# Mutations in a nanobody designed against a UPF0033 domain-containing protein

The target is a UPF0033 domain-containing protein from Candidatus Glassbacteria.

Target sequence: MPDKHFIDLVGTACPMNFVRIKIALDKLGPGASLEVRLDGRGAAEEVTRSLEDQGYRVSRIREEMGAAEITVVKY

Starting nanobody, numbered sequentially like the target: QVQLQESGGGLVQAGGSLRLSCAASGNTISNWAAGWYRQAPGKEREFVAGIDGSDTVYADSVKGRFTISRDNAKNTVYLQMNSLKPEDTAVYYCAAGPLGSSRAYWGQGTQVTVSS

Structure prediction before any mutation:
């Protein structure tokens, strides 16, 4: 059963938000997902590019009142 | 205003080692997250290594060869690069920022050139 985890990085600038996401992902097992809340679509798109460059899959970008959420799956 | 200054780059033969330093001035960065990024000619800047507290992370391409560390007494972040390959040739940039801050700081970059 996949584990589901969450990190809230509203207020944390790129590229430090990516460093913290990568640390969180390294602590998870294969198949786990991490939900990440970020400072909006721009930050979410930048983080997504960086994650995909590192071989992660990002399955969703959603916006909520000045924030954006993405789901990252560790394979 | 915080400034980050990289040093330690240079020309090295494949298989060699270099240690990069990122010295901070204007504030103490001991509680900050920090990272190293690199950019080869014609390519986008890519993540190399990051550190936050006692946690370290690496790009797959450098795991086992590079080590990020910090010395809080010297207000400095390091990247030890061993077993260097021509593919590691790039300008290396240090970045750091306090937790929960919308501010991030970058150094000016230091060139690393690995000859075959």
């Amino acid at each position: 059963m996949p584990d589901k985890h969450f990190i809230d990085l509203v207020g944390t600038a790129c590229p430090m938000n990516f460093v913290r996401i990568k640390i969180a992902l390294d602590k998870l097992g294969p198949g786990a997902s991490l939900e990440v809340r970020l400072d909006g679509r721009g930050a979410a798109e930048e983080v997504t590019r960086s994650l995909e460059d590192q071989g992660y899959r990002v399955s969703r970008i959603r916006e909520e009142m000045g924030a954006a959420e993405i789901t990252v799956v560790k394979y | 205003q915080v400034q980050l200054q990289e040093s330690g780059g240079g020309l090295v033969q494949a298989g060699g080692s270099l240690r990069l330093s990122c010295a901070a001035s204007g504030n103490t960065i001991s509680n900050w997250a920090a990272g190293w990024y690199r950019q080869a000619p014609g390519k986008e800047r890519e993540f190399v290594a990051g550190i936050d507290g006692s946690d370290t992370v690496y790009a797959d391409s450098v795991k086992g060869r590079f080590t990020i560390s910090r010395d809080n007494a010297k207000n400095t972040v390091y990247l030890q690069m061993n077993s260097l390959k021509p593919e590691d040739t790039a300008v290396y940039y240090c970045a750091a920022g306090p937790l929960g801050s919308s501010r991030a700081y970058w150094g000016q970059g230091t060139q690393v050139t690995v000859s075959s």

The structures and the effects of mutations on binding are all computed predictions rather than measurements.

## R103E

Each mutant is built on and compared with the reference, the best design so far, which is initially the starting nanobody. R103E reverses a charge in the binder's CDR3, where R103 only grazes target A13. The mutant is predicted to bind about as well as the reference and is not kept. E103 grazes A13 too, and neither residue has a charged partner, which probably explains the indifference.

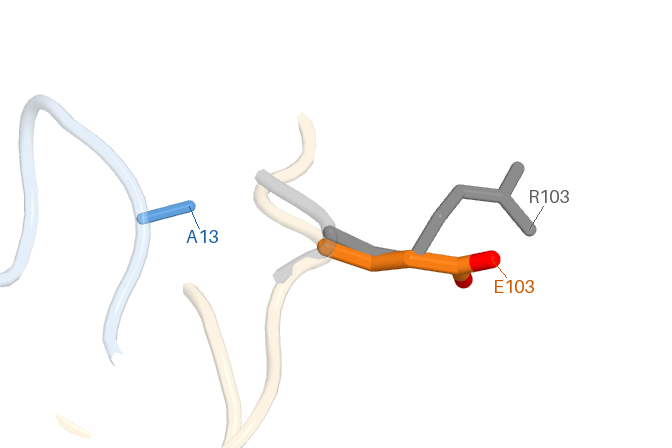
R103E beside target A13, with the old side chain in gray, the new one in orange and target residues in blue. In every panel, a dashed line is a polar contact in that particular model; the text counts only contacts that most of the models share.

## P98S

P98S replaces a CDR3 proline that has no consistent contact with the target. Predicted binding is essentially unchanged, and the reference stands. S98 also stays clear of the target, and the loop appears not to depend on proline's rigidity.

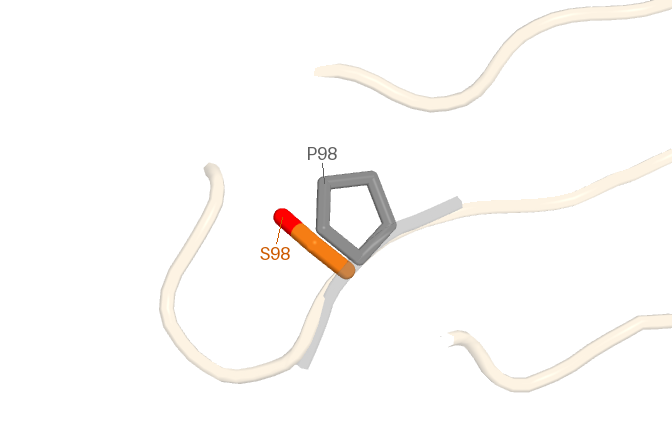
P98S, with no target residue near enough to be drawn.

## S102N

S102N alters a CDR3 residue whose backbone hydrogen-bonds to the backbone of target G11. The mutant is expected to be neither a stronger nor a weaker binder and is set aside. N102 retains the bond, which needs no particular side chain, and its amide finds no additional partner.

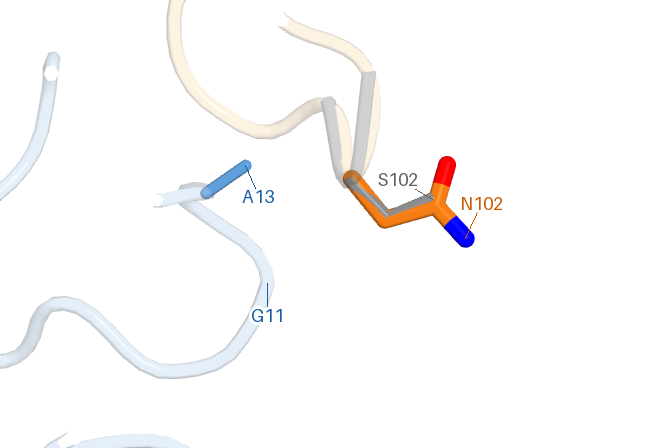
S102N with target G11 and A13.

## D55I

In CDR2, D55 rests against target I23 and forms a salt bridge with target K27. D55I exchanges it for a hydrophobic residue. The mutant is predicted to bind worse, so D55 stays. I55 still contacts I23, as binder D52 now does, but the salt bridge is gone. Nonpolar contact apparently does not make up for the lost charge pair.

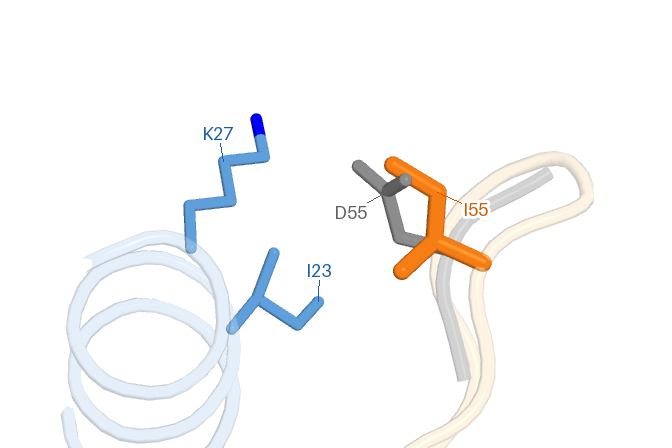
D55I with target I23 and K27.

## L99E

L99E puts an acid in CDR3 where leucine lies against target R20. The prediction shows no appreciable change in binding, and L99 is retained. E99 lies against R20 in turn but forms no salt bridge with it. An opposite charge nearby seems to offer little unless the charged groups actually meet.

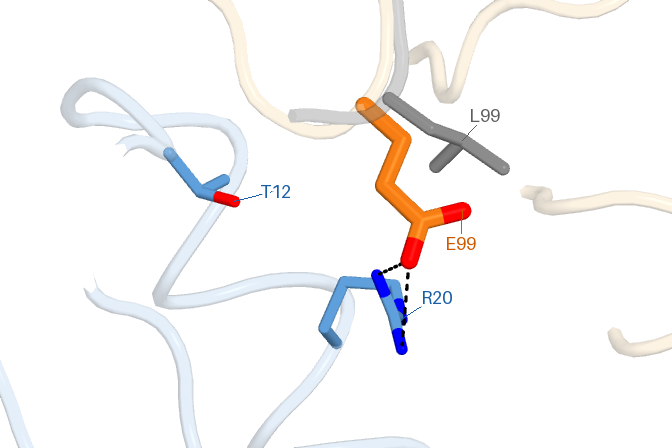
L99E with target T12 and R20.

## S101Q

S101Q lengthens a CDR3 residue that makes backbone-to-backbone hydrogen bonds with target G11 and A13. The mutant is predicted to bind on a par with the reference and is not adopted. Q101 preserves both bonds, suggesting that this position contributes through its main chain.

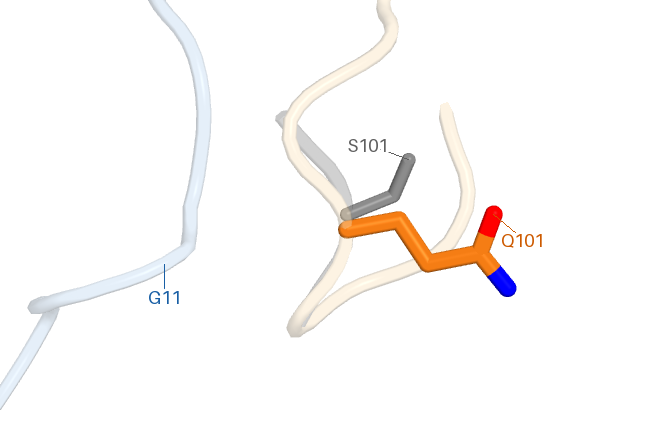
S101Q with target G11.

## G100T

G100T adds a branched side chain to CDR3 at a glycine that lightly brushes target G11 and T12. Expected binding strength stays about level, and the reference is unchanged. T100 has no persistent contact with the target, so the glycine's light touch probably contributes little in this design.

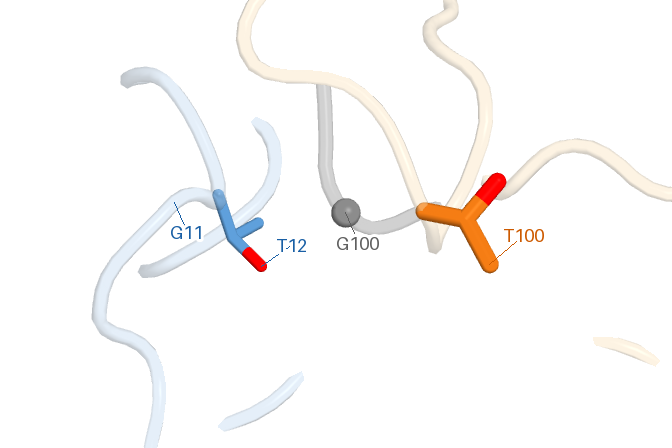
G100T with target G11 and T12.

## V57H

CDR2 residue V57 sits against K22, I23 and D26 on a target helix. V57H replaces it with a larger, polar ring. The mutant is expected to be a much weaker binder and is discarded. Its complex cannot be placed with confidence, so no new contacts can be described. A plausible inference is that this spot on the helix suits a compact nonpolar side chain.

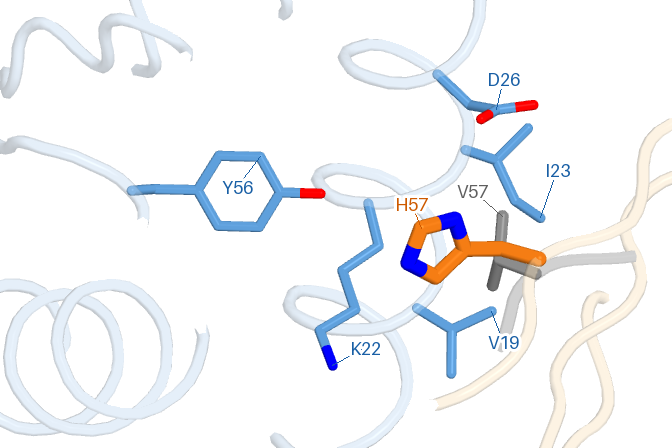
V57H with target V19, K22, I23, D26 and Y56.

## A95N

A95, at the base of CDR3, contacts target P15, as do binder framework residues Y37 and W106. A95N makes it larger and polar. Predicted binding is worse, and the alanine stays. N95 still meets P15, but the backbone hydrogen bond between binder S102 and target G11 disappears. The amide may fit poorly in this largely nonpolar cluster and shift the loop.

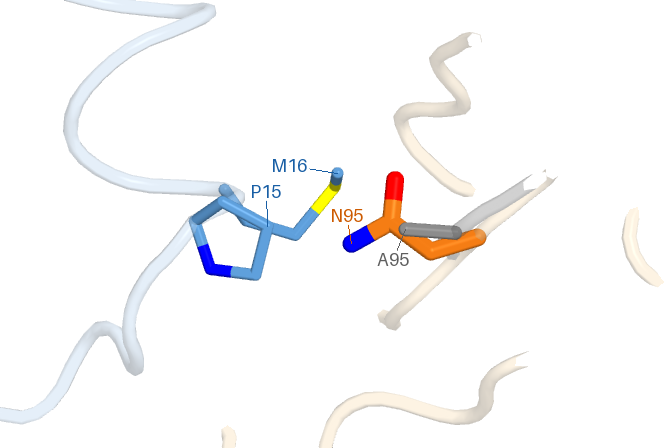
A95N with target P15 and M16.

## A33I

A33I enlarges a CDR1 residue whose methyl group contacts target M16. This mutant is predicted to bind better and becomes the reference. I33 reaches target V19 and R20 as well as M16, and binder A104 also settles against M16. The branched hydrocarbon probably fills space that alanine leaves open along the helix, enough to outweigh the loss of the backbone bond from binder S102 to target G11.

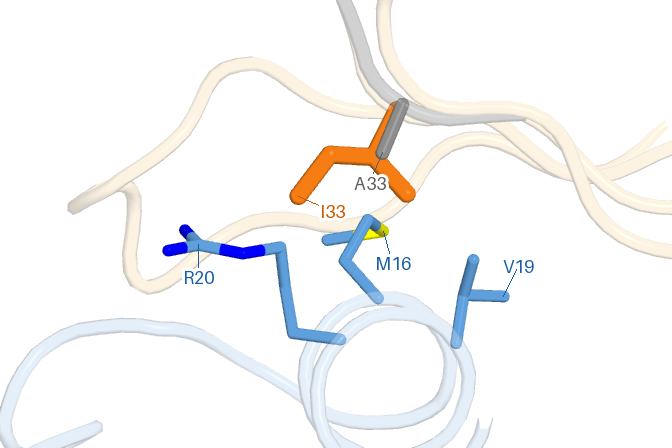
A33I with target M16, V19 and R20.

## A104T

In the reference, CDR3 residue A104 lies against target M16. A104T adds bulk and a hydroxyl group. The result is expected to be a weaker binder and is not carried forward. T104 hydrogen-bonds to the backbone of target C14 and contacts target P15, but gives up M16. The new bond may not repay the cost of taking a hydroxyl out of water and losing that nonpolar contact.

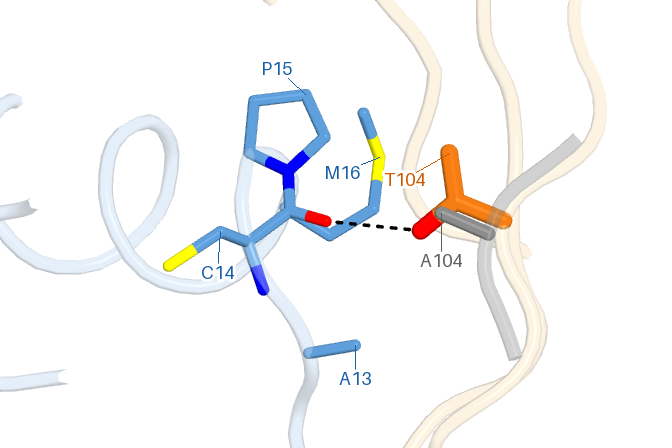
A104T with target A13, C14, P15 and M16.

## S102R

With I33 present, binder S102 only skims target G11 and A13. S102R introduces a long, positively charged side chain here. The mutant is predicted to bind better, and it takes over as the reference, carrying I33 and R102. R102 restores the backbone hydrogen bond to G11, lies against G11 and target D39, and forms a salt bridge with D39. Reach and charge probably both matter, since the shorter, neutral asparagine made no such bridge and gave no gain, although it was tested in the starting design.

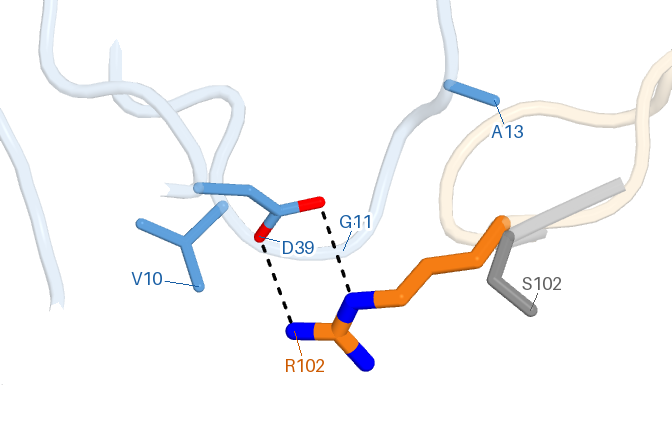
S102R with target V10, G11, A13 and D39.

## S101R

S101R places arginine at the neighboring CDR3 position, where the serine's backbone bonds to target G11 and A13. Predicted binding is comparable to that of the reference, which keeps S101. R101 holds the bond to G11 but not to A13, and a hydrogen bond from the binder's G100 backbone to target T12 is also lost. The contacts do not explain why these losses cost so little. Like glutamine here, arginine finds no side-chain partner.

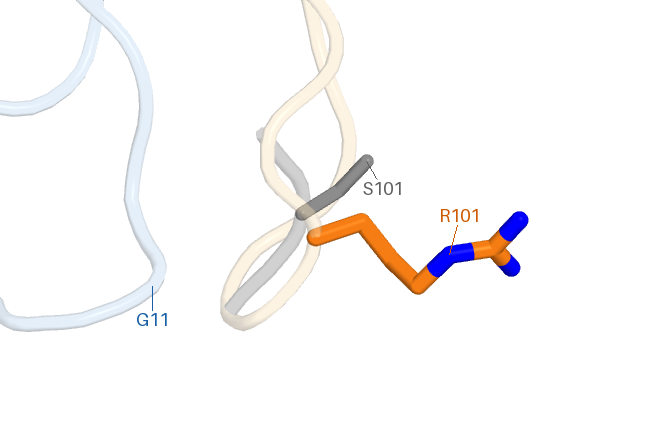
S101R with target G11.

## G97N

G97N introduces a side chain at a CDR3 glycine in marginal contact with target M16. The mutant is predicted to bind far worse and is dropped. N97 does press against M16, but binder A95 leaves target P15, binder L99 leaves target R20, and binder G100 loses its bond to target T12. These scattered losses suggest that the loop needs glycine's small size or backbone freedom to sit properly.

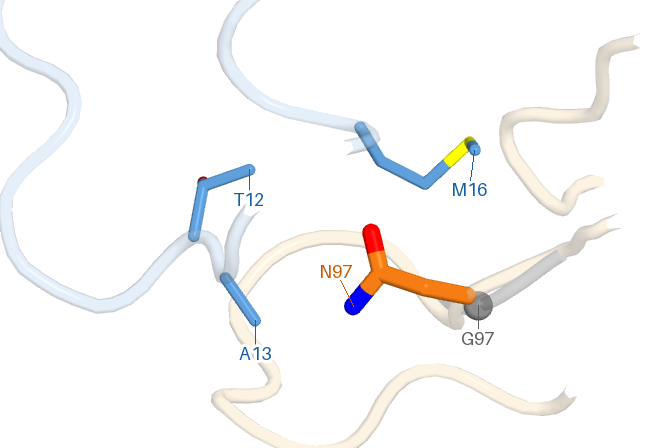
G97N with target T12, A13 and M16.

## G50L

G50, in CDR2, makes only faint contact with target V19. G50L puts a large hydrophobic side chain there. A much weaker binder is expected, and G50 is retained. The prediction gives no reliable arrangement of the complex. The target helix probably passes too close to leave room for leucine, so a faint contact need not indicate a cavity to fill.

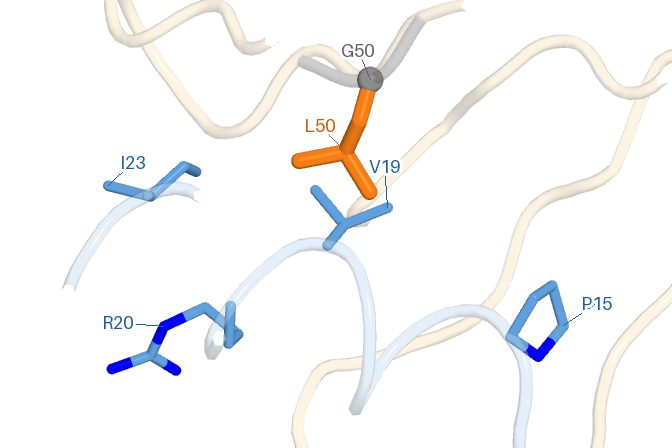
G50L laid onto the reference pose, with target P15, V19, R20 and I23.

## P98E

P98E places an acid at the CDR3 proline, which still makes no lasting contact with the target. The mutant is predicted to bind better and becomes the reference, adding E98 to I33 and R102. E98 merely grazes target T12. Elsewhere, binder E44 is no longer close to the like-charged target D53, and binder A104 loses its contact with target M16. Relief of that repulsion may help, but the contacts give no clear explanation. Serine made no difference here in the starting design, so removing proline may not be sufficient.

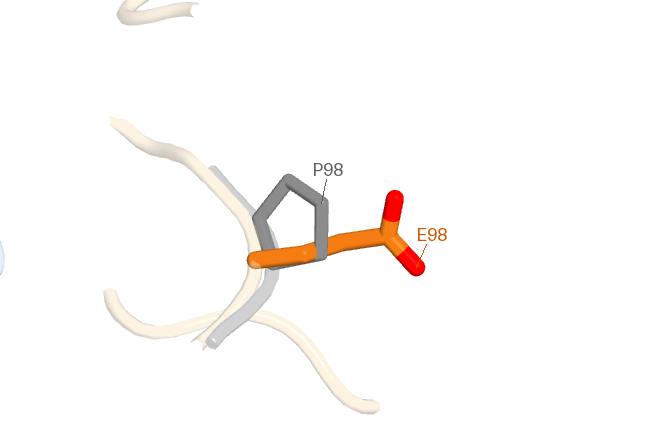
P98E, with no target residue within drawing range.

## I33Y

Binder I33 lies across target M16, V19 and R20, and I33Y substitutes a larger aromatic side chain. Predicted binding is far worse, so the isoleucine stays. Y33 contacts M16 and R20 and hydrogen-bonds to R20, but loses V19. In CDR3, L99 parts from target R20 and G100 loses its bond to target T12. The ring is probably too large or too flat for the space and displaces the neighboring loop.

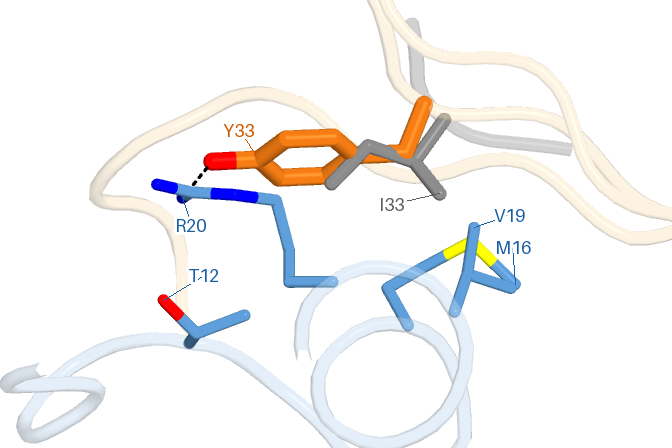
I33Y with target T12, M16, V19 and R20.

## I33A

I33A returns the CDR1 residue touching target M16, V19 and R20 to its starting identity, with E98 and R102 still in place. The mutant is expected to be a far weaker binder, and the reference stands. A33 reaches only M16, binder G100 loses its bond to target T12, and binder E44 again approaches target D53. The reversal indicates that isoleucine remains important alongside the later mutations. With alanine apparently too small and tyrosine too large, the site seems to favor a medium-sized aliphatic residue.

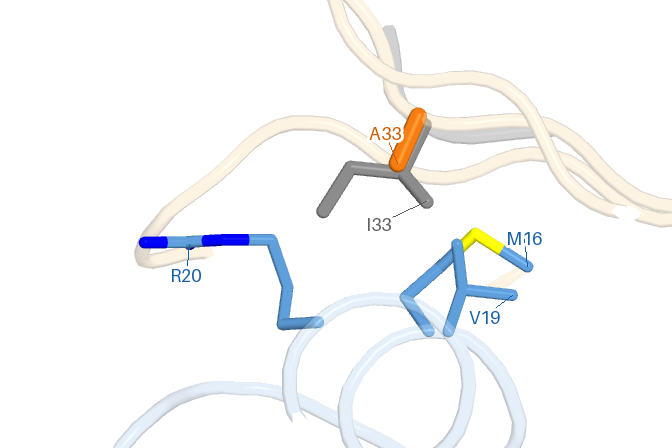
I33A with target M16, V19 and R20.

## V57K

V57K introduces a long, positive side chain in CDR2, where valine contacts target K22, I23 and D26. The mutant is predicted to bind much worse and is not kept. K57 maintains these contacts and adds a salt bridge with D26, while binder E44 comes close to the like-charged target D53. The bridge may not offset the cost of confining a charge near the nonpolar I23 and the positive K22. As with histidine, a larger polar residue seems a poor substitute for valine.

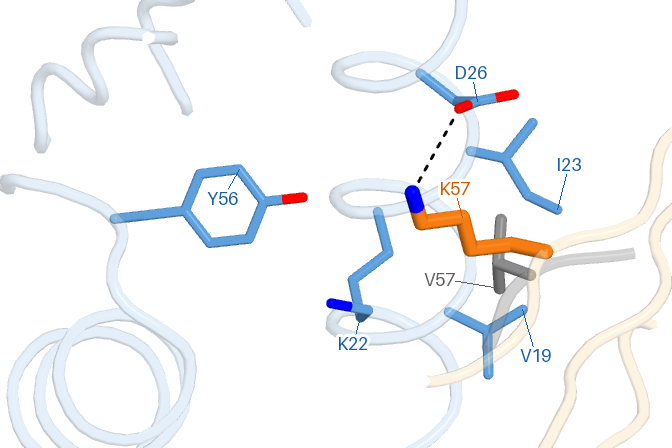
V57K with target V19, K22, I23, D26 and Y56.

## The final design

The best design overall carries A33I, P98E and S102R. It is predicted to bind far better than the starting nanobody, and its interface is modelled with confidence.

Final sequence: QVQLQESGGGLVQAGGSLRLSCAASGNTISNWIAGWYRQAPGKEREFVAGIDGSDTVYADSVKGRFTISRDNAKNTVYLQMNSLKPEDTAVYYCAAGELGSRRAYWGQGTQVTVSS

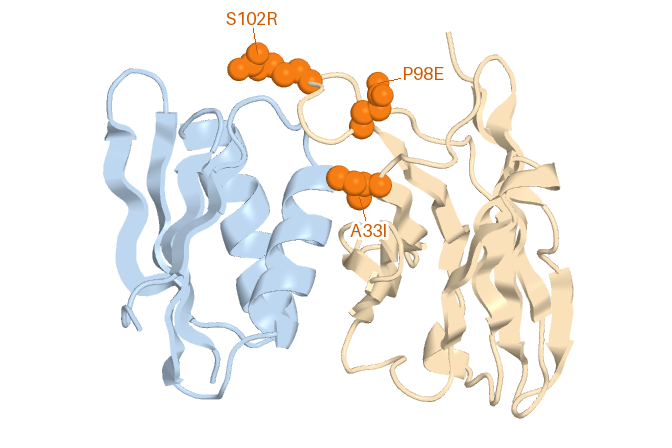
The whole final complex, with the target in pale blue, the binder in pale orange and the side chains that differ from the start as orange spheres.

## What the target wants from a binder

The predictions favor close nonpolar contact along the target helix that runs through M16, V19 and I23. Binder position 33 does best with a medium-sized aliphatic side chain, isoleucine, spanning target M16, V19 and R20, and position 57 with a compact valine against target K22, I23 and D26. Binder Y37, A95 and W106 surround target P15, with Y37 also hydrogen-bonding to its backbone, and binder F47 covers target F18. Of these last four, only A95 was varied.

Charges are favored where they form well-placed pairs: an acid at binder 55 for target K27 and arginine at binder 102 for target D39. Binder D52 also pairs with target R20, though it was not tested. Glutamate is favored at binder 98 for reasons that remain unclear. The target's G11–A13 loop is held mainly by backbone hydrogen bonds from binder residues 100–102, and the substitutions tried at binder 99, 100, 101 and 103 make little predicted difference.

The predictions argue against bulk at binder G50 and G97, larger polar residues at binder 57, 95 and 104, and either alanine or tyrosine at binder 33. A new hydrogen bond or salt bridge is not enough by itself: T104, Y33 and K57 each give the binder one, yet each is predicted to weaken binding, probably because it fits its surroundings less well.